# Shaping a minibinder against limonene-1,2-epoxide hydrolase

The target is limonene-1,2-epoxide hydrolase, an actinomycete enzyme that opens an epoxide ring with water. The site spans helices, strands and loops, mixing hydrophobic side chains with positively charged lysines and arginines.

Target sequence: MTEIQLVEQFLAALETGDVDAALMLCADDVTYQNVPLPPARGLSEVGRQLRIMGKYTTDFEVRMINIAANGPVVLTERIDVLSRGSVSAEFWVCGTFEVRDGKIVLWRDYFDWTTFIAAGVKGVGMAAFGAIRKAVGR

Starting binder, 63 residues in three helices: SKQEKLEFDFSAFFLAAILEKATGNEKLADELKKYLFDNEDSLSDEEMVEIFFEFLEEWRKKQ

Co-folded model of the target and the binder:
Amino acid sequence: MTEIQLVEQFLAALETGDVDAALMLCADDVTYQNVPLPPARGLSEVGRQLRIMGKYTTDFEVRMINIAANGPVVLTERIDVLSRGSVSAEFWVCGTFEVRDGKIVLWRDYFDWTTFIAAGVKGVGMAAFGAIRKAVGR
Amino acid sequence: SKQEKLEFDFSAFFLAAILEKATGNEKLADELKKYLFDNEDSLSDEEMVEIFFEFLEEWRKKQ
Repeated sequence: MTEIQLVEQFLAALETGDVDAALMLCADDVTYQNVPLPPARGLSEVGRQLRIMGKYTTDFEVRMINIAANGPVVLTERIDVLSRGSVSAEFWVCGTFEVRDGKIVLWRDYFDWTTFIAAGVKGVGMAAFGAIRKAVGR
Repeated sequence: SKQEKLEFDFSAFFLAAILEKATGNEKLADELKKYLFDNEDSLSDEEMVEIFFEFLEEWRKKQ
């Protein structure tokens, strides 16, 4: 299984809601991070992090735009979709995976938190930018 | 309306999830969720985001 195929299988497991299957593809010392938040380390803490969204959403989908490997490192550009019933939000995200001995040791995602919040909080478009800017700029 | 309720629910759950991920504090996320639902009729979408940041800032000050 190539590094790319491993990452694709990992994301597919998450799309089915099977966090345990996804964790089977991870090393014992796996790191998961949504930058700039603190990383989670180890299977127990990473599993807990991966289950948080499942408390609040019914569906997760990954739409891969670009994927490429450089040795053990896999770089991805994706649109991730979170849904609860008929309401959904799409998030453009770039993520780095690292593979060691056929297991994922790192998953680190980068996304713009302003657009992430605006996509997830319905009705927040241009008005939200105004409110956020006022709070920050004062 | 039904659509407005569904969208409010999604937004409230989404912000609670982010707060839990950011702080590691499920109880704090539940408090945010309860506050948003208790005040659903009086909150704008922008106010929901402002309240989220207030919860996060209050948590950060206690660390």

All structures and effects on binding described here are computed predictions, not laboratory measurements. Each round makes one or two swaps in the working design, the best binder so far. Swapped residues belong to the binder, and the partners they touch belong to the target.

## Round 1: p.Glu7Trp/p.Ala29Ile

Glu7 rests against target Val87 and Lys122, while Ala29 has no steady partner. What happens when both grow?

A large loss is predicted, and the binder cannot be placed reliably. Added bulk may be responsible, though at which position is unclear.

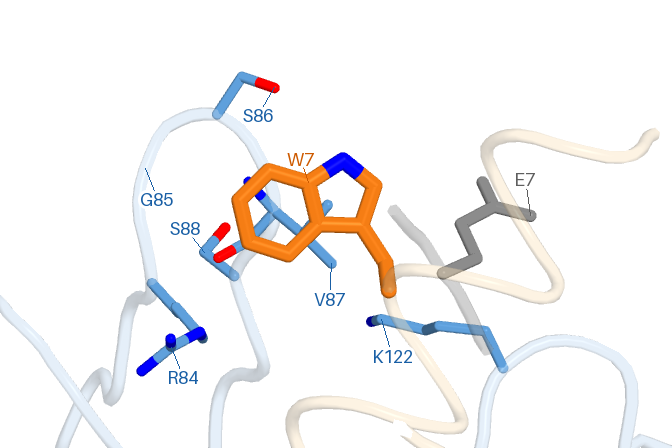
The p.Glu7Trp swap is overlaid on the earlier pose near target Val87 and Lys122, with the old side chain gray, the new orange and target residues blue. Dashes in these pictures mark polar contacts in a single prediction; the discussion ignores those that don't recur across predictions.

## Round 2: p.Glu7His/p.Phe53Trp

What if histidine replaces Glu7 beside Val87 and Lys122, and tryptophan replaces Phe53, which grazes Ile117?

The pair is expected to hurt badly. No dependable complex emerges to show which swap is at fault.

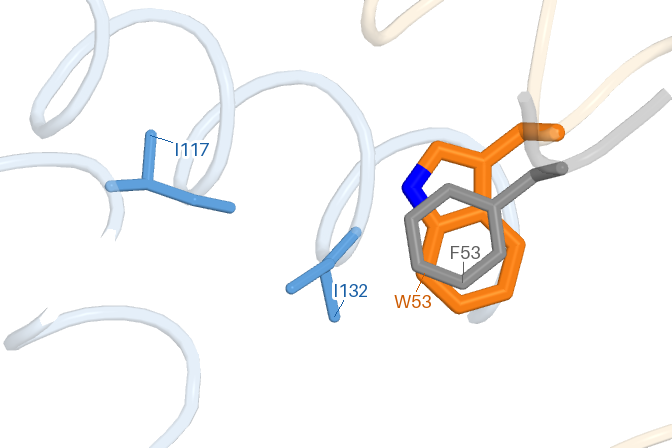
Here p.Phe53Trp appears with target Ile117 and Ile132.

## Round 3: p.Glu20Tyr

Glu20, in the first helix, touches Ile52 and forms a salt bridge with Lys55. How does tyrosine compare?

Predicted binding is about the same, so Glu20 stays. Tyr20 lies against Gln49 and Ile52, and this packing may offset the missing salt bridge.

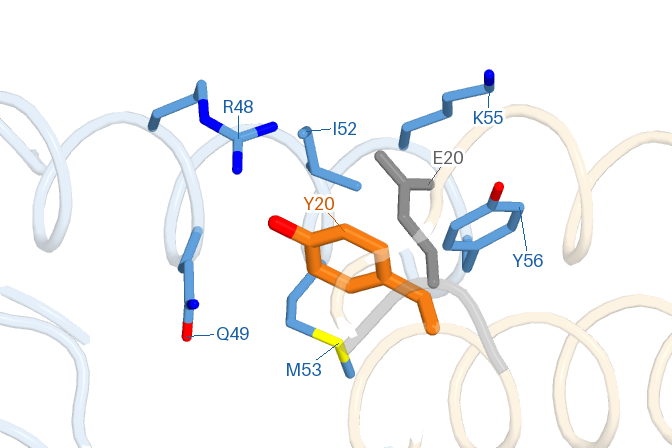
Target Gln49, Ile52 and Lys55 are drawn around p.Glu20Tyr.

## Round 4: p.Phe13His

Phe13, also in the first helix, sits against Tyr56 and Arg84. What does a smaller, polar ring do?

It brings a large predicted gain and enters the working design. His13 keeps both contacts and hydrogen-bonds to Arg84, which also gains a salt bridge with binder Asp9. A ring that both packs and accepts a hydrogen bond probably suits this arginine.

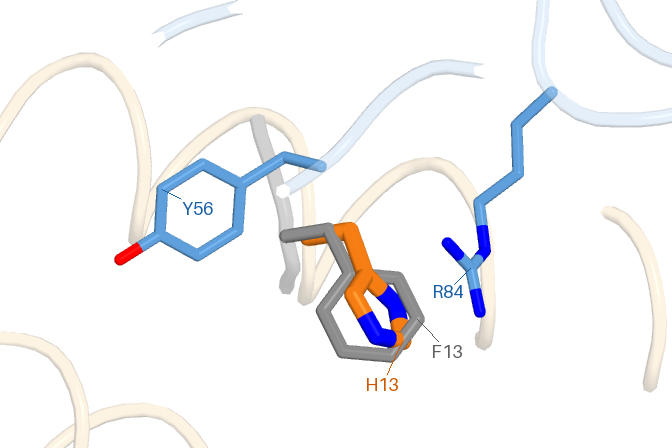
The view shows p.Phe13His beside target Tyr56 and Arg84.

## Round 5: p.Glu7Asp/p.Ala29Ile

Glu7 touches Lys122, and Ala29 in the second helix skims Tyr56. What follows from shortening one and enlarging the other?

This variant is predicted to bind far worse. Both positions keep their partners, and although binder Glu46 leaves target Ile132, the contacts offer little explanation.

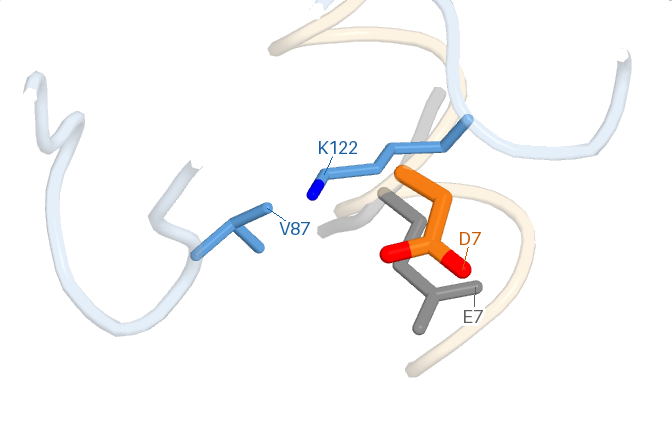
Target Val87 and Lys122 accompany p.Glu7Asp.

## Round 6: p.Asp45Trp

Asp45, early in the third helix, meets Gly123 in a target loop. How does tryptophan fare there?

It is predicted to impair binding severely. Trp45 reaches Phe116 and Gly120, the binder shifts, and its Glu7, Phe10 and Ser11 each lose a contact. The big ring seems to fit only by displacing the first helix.

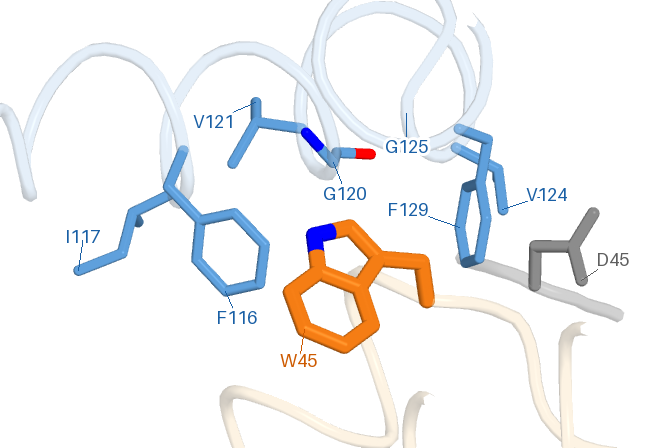
Here p.Asp45Trp is shown with target Phe116 and Gly120.

## Round 7: p.Glu20Asp

Glu20 now touches Ile52, pairs with Lys55 and hydrogen-bonds to Tyr56. What if it is one carbon shorter?

The predicted loss is large. Asp20 keeps Ile52 but trades Lys55 and Tyr56 for a salt bridge with Arg48. Since uncharged tyrosine is tolerated, reach may matter more than charge.

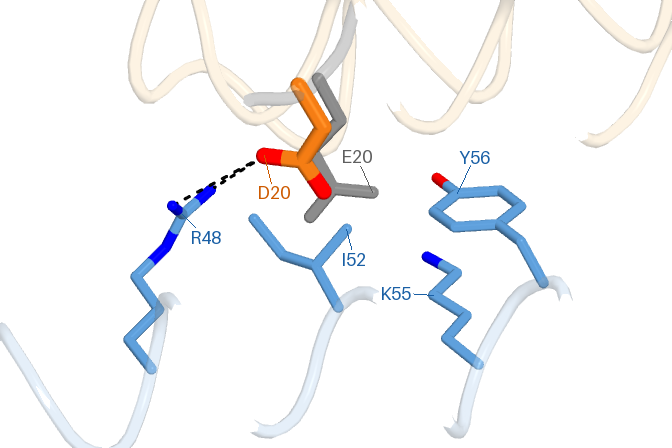
Target Arg48, Ile52, Lys55 and Tyr56 surround p.Glu20Asp.

## Round 8: p.Asp45Pro

What happens when Asp45, still against Gly123, becomes proline?

The swap is expected to help, and the working design takes it alongside His13. Pro45 nestles against Lys122, Gly123 and Val124, while binder Phe53 settles onto target Ile117. Proline is often comfortable at the start of a helix, and its compact ring likely fits this loop.

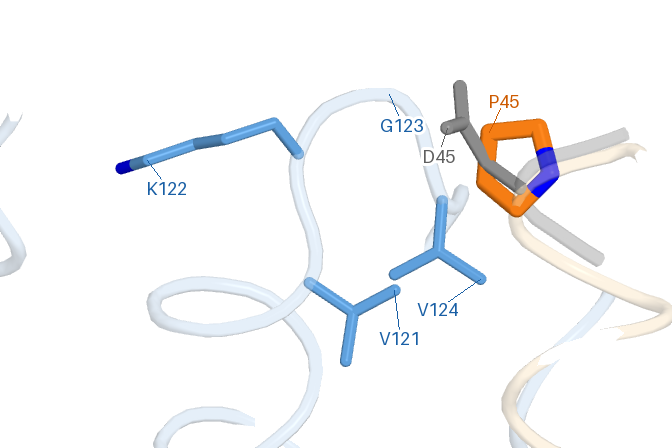
The view places p.Asp45Pro by target Lys122, Gly123 and Val124.

## Round 9: p.Phe14Met

Phe14, midway along the first helix, covers Phe116, Ile117, Gly120 and Val121. What does flexible methionine change?

Binding is predicted to be much worse. The binder moves, and Met14 only brushes Thr57 and Leu82. This patch apparently needs a broad ring as well as hydrophobicity.

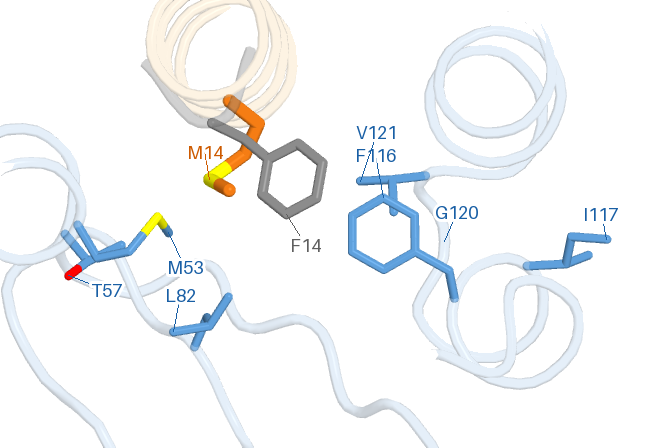
Target Thr57, Leu82, Phe116 and Ile117 are drawn with p.Phe14Met.

## Round 10: p.Asp9Glu/p.Phe10Glu

Asp9 pairs with Arg84, while Phe10 lies among Leu82, Ser83, Arg84, Val87, Ser88, Ala89, Gly120 and Lys122. What if both become glutamate?

Together they are expected to hurt greatly. Glu9 keeps the salt bridge, but the binder shifts, with Glu10 touching Arg84 and Gly85 and hydrogen-bonding to Ser86. A charge plausibly fits the ring's pocket poorly, though neither swap is tested alone.

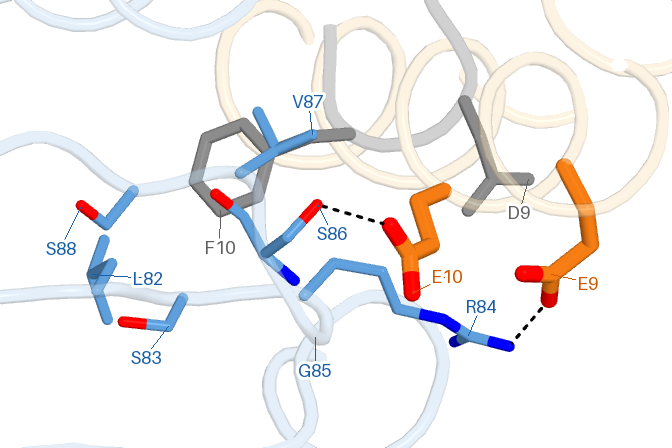
Both p.Asp9Glu and p.Phe10Glu appear near target Arg84, Gly85 and Ser86.

## Round 11: p.Phe10Ile

How does isoleucine compare with Phe10 in that pocket along the target's strands?

A steep loss is predicted, with no trustworthy placement of the binder. A shorter, branched side chain probably cannot fill the ring's space.

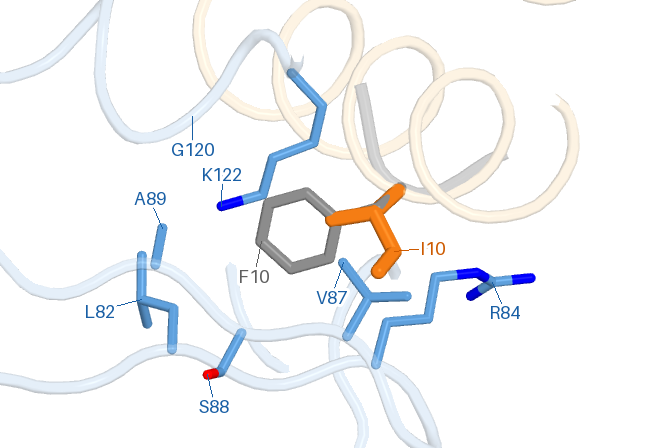
Overlaid on the earlier pose, p.Phe10Ile sits by target Leu82, Val87 and Ala89.

## Round 12: p.His13Trp

His13 touches Tyr56 and hydrogen-bonds to Arg84. What comes of a larger ring?

Tryptophan is predicted to bind worse. It touches both partners but lacks the hydrogen bond, supporting the idea that this bond underlies histidine's advantage.

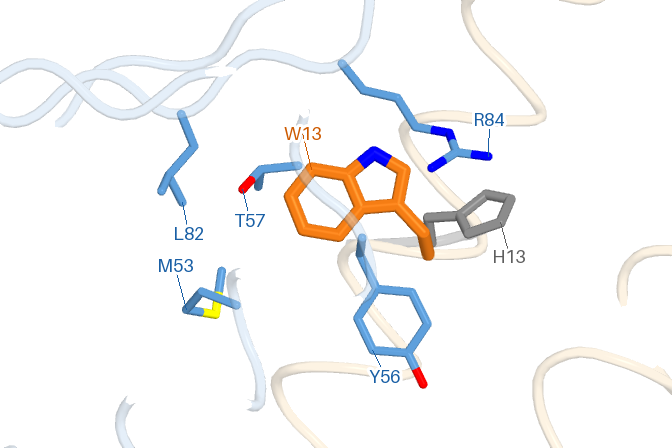
Target Tyr56 and Arg84 are shown with p.His13Trp.

## Round 13: p.Lys21Asp/p.Gly24Glu

Lys21 hydrogen-bonds to Tyr32 and Gln49 and leans on Ile52 and Met53, while Gly24, in a loop, just reaches Arg48. What if both turn acidic?

The pair is predicted to impair binding sharply, leaving no reliable complex. Losing lysine's reach or glycine's flexibility could each contribute.

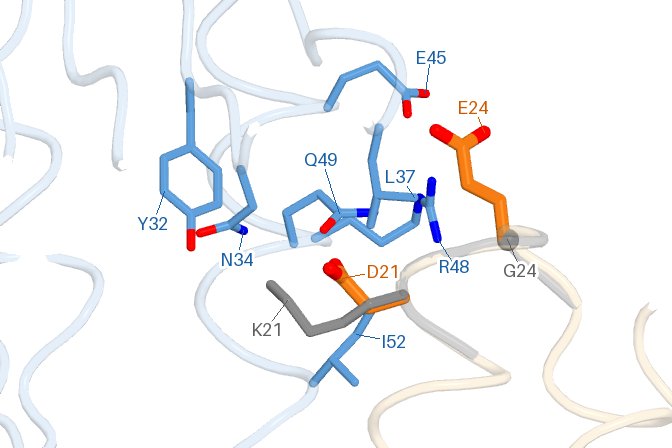
The earlier pose carries an overlay of p.Lys21Asp/p.Gly24Glu near target Tyr32, Arg48 and Gln49.

## Round 14: p.Phe10Tyr/p.Phe14His

Phe10 occupies the pocket by Val87, and Phe14 covers the patch around Phe116. How do more polar rings fare?

They give a large predicted loss and no clear binding position. Burying polar groups may be costly, but the two effects cannot be separated.

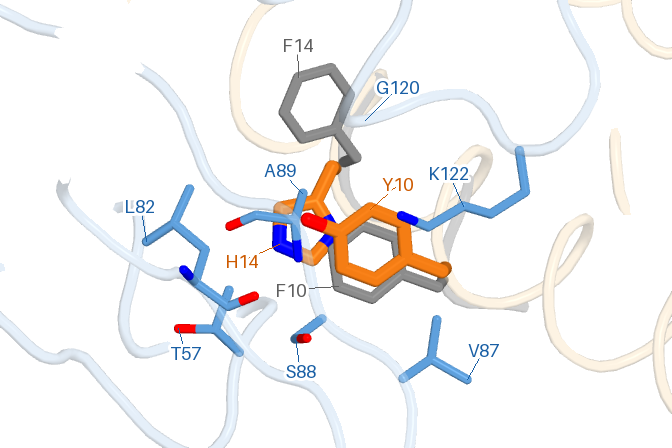
Target Leu82, Val87 and Gly120 frame p.Phe10Tyr/p.Phe14His, overlaid on the earlier pose.

## Round 15: p.His13Glu/p.Phe53Trp

His13 engages Tyr56 and Arg84, and Phe53 now meets Ile117, Phe129, Arg133 and Val136. What do glutamate and tryptophan do in their places?

The variant is predicted to bind far worse, and its placement is uncertain. Both pairs containing Trp53 fare badly, which suggests crowding without isolating it.

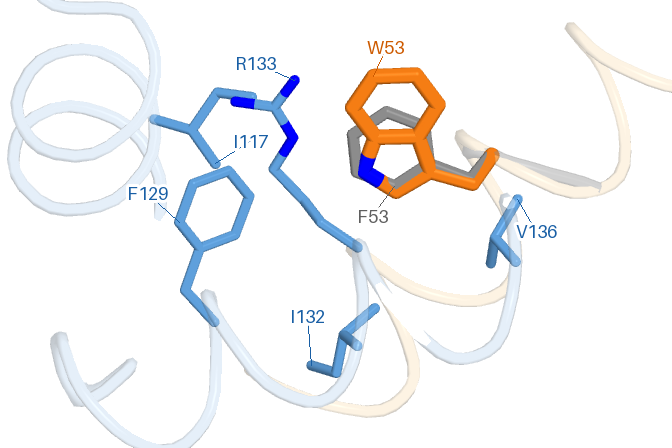
An overlay on the earlier pose shows p.Phe53Trp with target Ile117, Phe129 and Val136.

## Round 16: p.Ala17Met/p.Lys21Met

Ala17 touches only Tyr56, and one turn along, Lys21 contacts Tyr32, Gln49, Ile52 and Met53. What if both become methionine?

The pair is predicted to improve binding and joins the working design. Met17 reaches Met53 as well as Tyr56. Met21 gives up lysine's side-chain hydrogen bonds but lies against Gln49 and Ile52, keeping its backbone bond to Gln49. Better nonpolar packing is a likely reason, though neither swap can claim it alone.

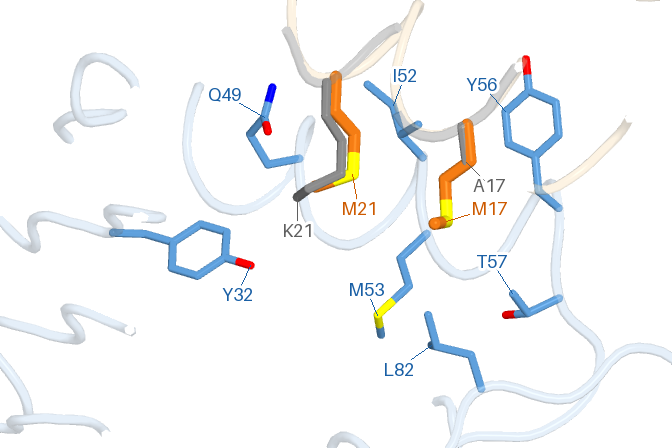
The view shows p.Ala17Met/p.Lys21Met with target Gln49, Ile52, Met53 and Tyr56.

## Round 17: p.Glu7Pro/p.Met17Trp

Glu7 touches Lys122, and Met17 rests on Met53 and Tyr56. How do proline and tryptophan compare?

They are expected to hurt considerably. Trp17 adds Ile52, Leu82 and Phe116, but binder positions 7, 10 and 11 all lose target Lys122. Proline may distort the helix, or tryptophan may lever it away.

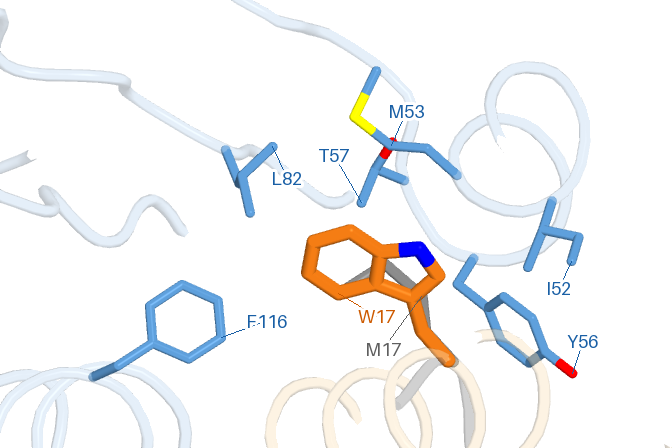
Target Ile52, Met53, Tyr56, Leu82 and Phe116 surround p.Met17Trp.

## Round 18: p.Phe10Leu

Phe10 spans from the target's strands to Gly120 and Lys122. What happens with leucine?

A large predicted loss follows. Leu10 retains only Arg84, Val87, Ser88 and Ala89, the binder shifts, and its Ser11 loses a hydrogen bond to the Lys122 backbone. The full ring seems necessary to bridge the pocket.

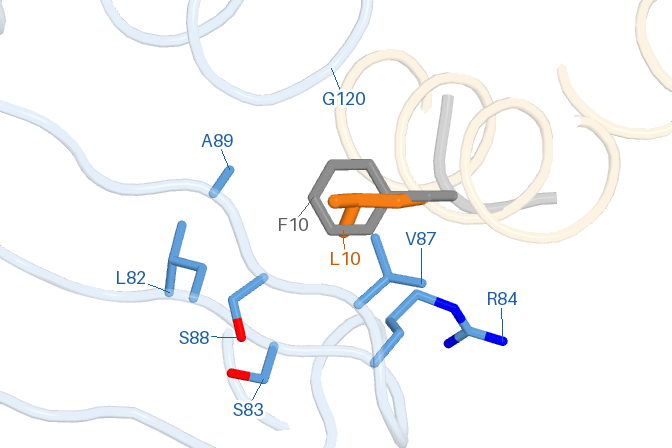
Here p.Phe10Leu appears with target Arg84, Val87, Ser88 and Ala89.

## Round 19: p.Ala16Phe/p.Glu20Leu

Ala16 touches Tyr56, while Glu20 engages Ile52, Lys55 and Tyr56. What do two sizeable hydrophobic side chains do here?

They are predicted to impair binding. Phe16 still meets Tyr56, but Leu20 keeps only Ile52. Binder His13 and Glu26 also lose their polar links to Arg84 and Lys55, respectively, and the added nonpolar surface probably cannot compensate.

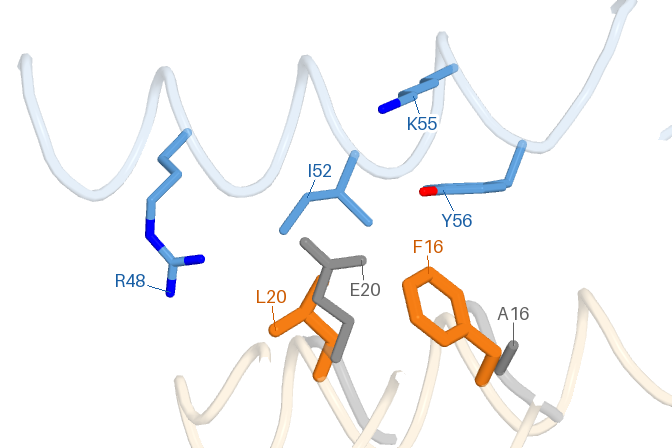
Target Ile52, Lys55 and Tyr56 are drawn beside p.Ala16Phe/p.Glu20Leu.

## The design with p.Phe13His/p.Ala17Met/p.Lys21Met/p.Asp45Pro

The best design overall carries the swaps from rounds 4, 8 and 16 and is predicted to bind far better than the start, with a confidently modelled interface.

Final sequence: SKQEKLEFDFSAHFLAMILEMATGNEKLADELKKYLFDNEDSLSPEEMVEIFFEFLEEWRKKQ

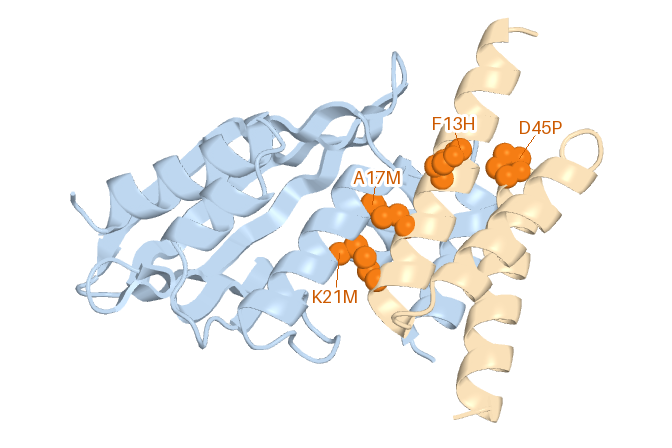
The whole final complex shows the target in pale blue and the binder in pale orange, with side chains changed from the start as orange spheres.

## What this target wants from a binder

The predictions favor a first helix anchored by two phenylalanines: Phe10 in the pocket along the target's strands, and Phe14 against target Phe116 and Ile117. Beside them, target Arg84 is best served by histidine at binder position 13, supported by Asp9. Methionines at 17 and 21 are favored as a pair against the target helix bearing Ile52 and Met53. Position 20 appears to need reach, as glutamate or tyrosine provides. In the third helix, compact Pro45 suits the target's Gly123 loop, while Phe53 adds hydrophobic contact.

The predictions argue against aliphatic replacements for either anchor, tryptophan at 13 or 45, and aspartate at 20. Polar anchors, acids at 21 and 24, and swaps at 7, 16, 29 and 53 also accompany predicted losses, but only in pairs, so their individual costs remain uncertain.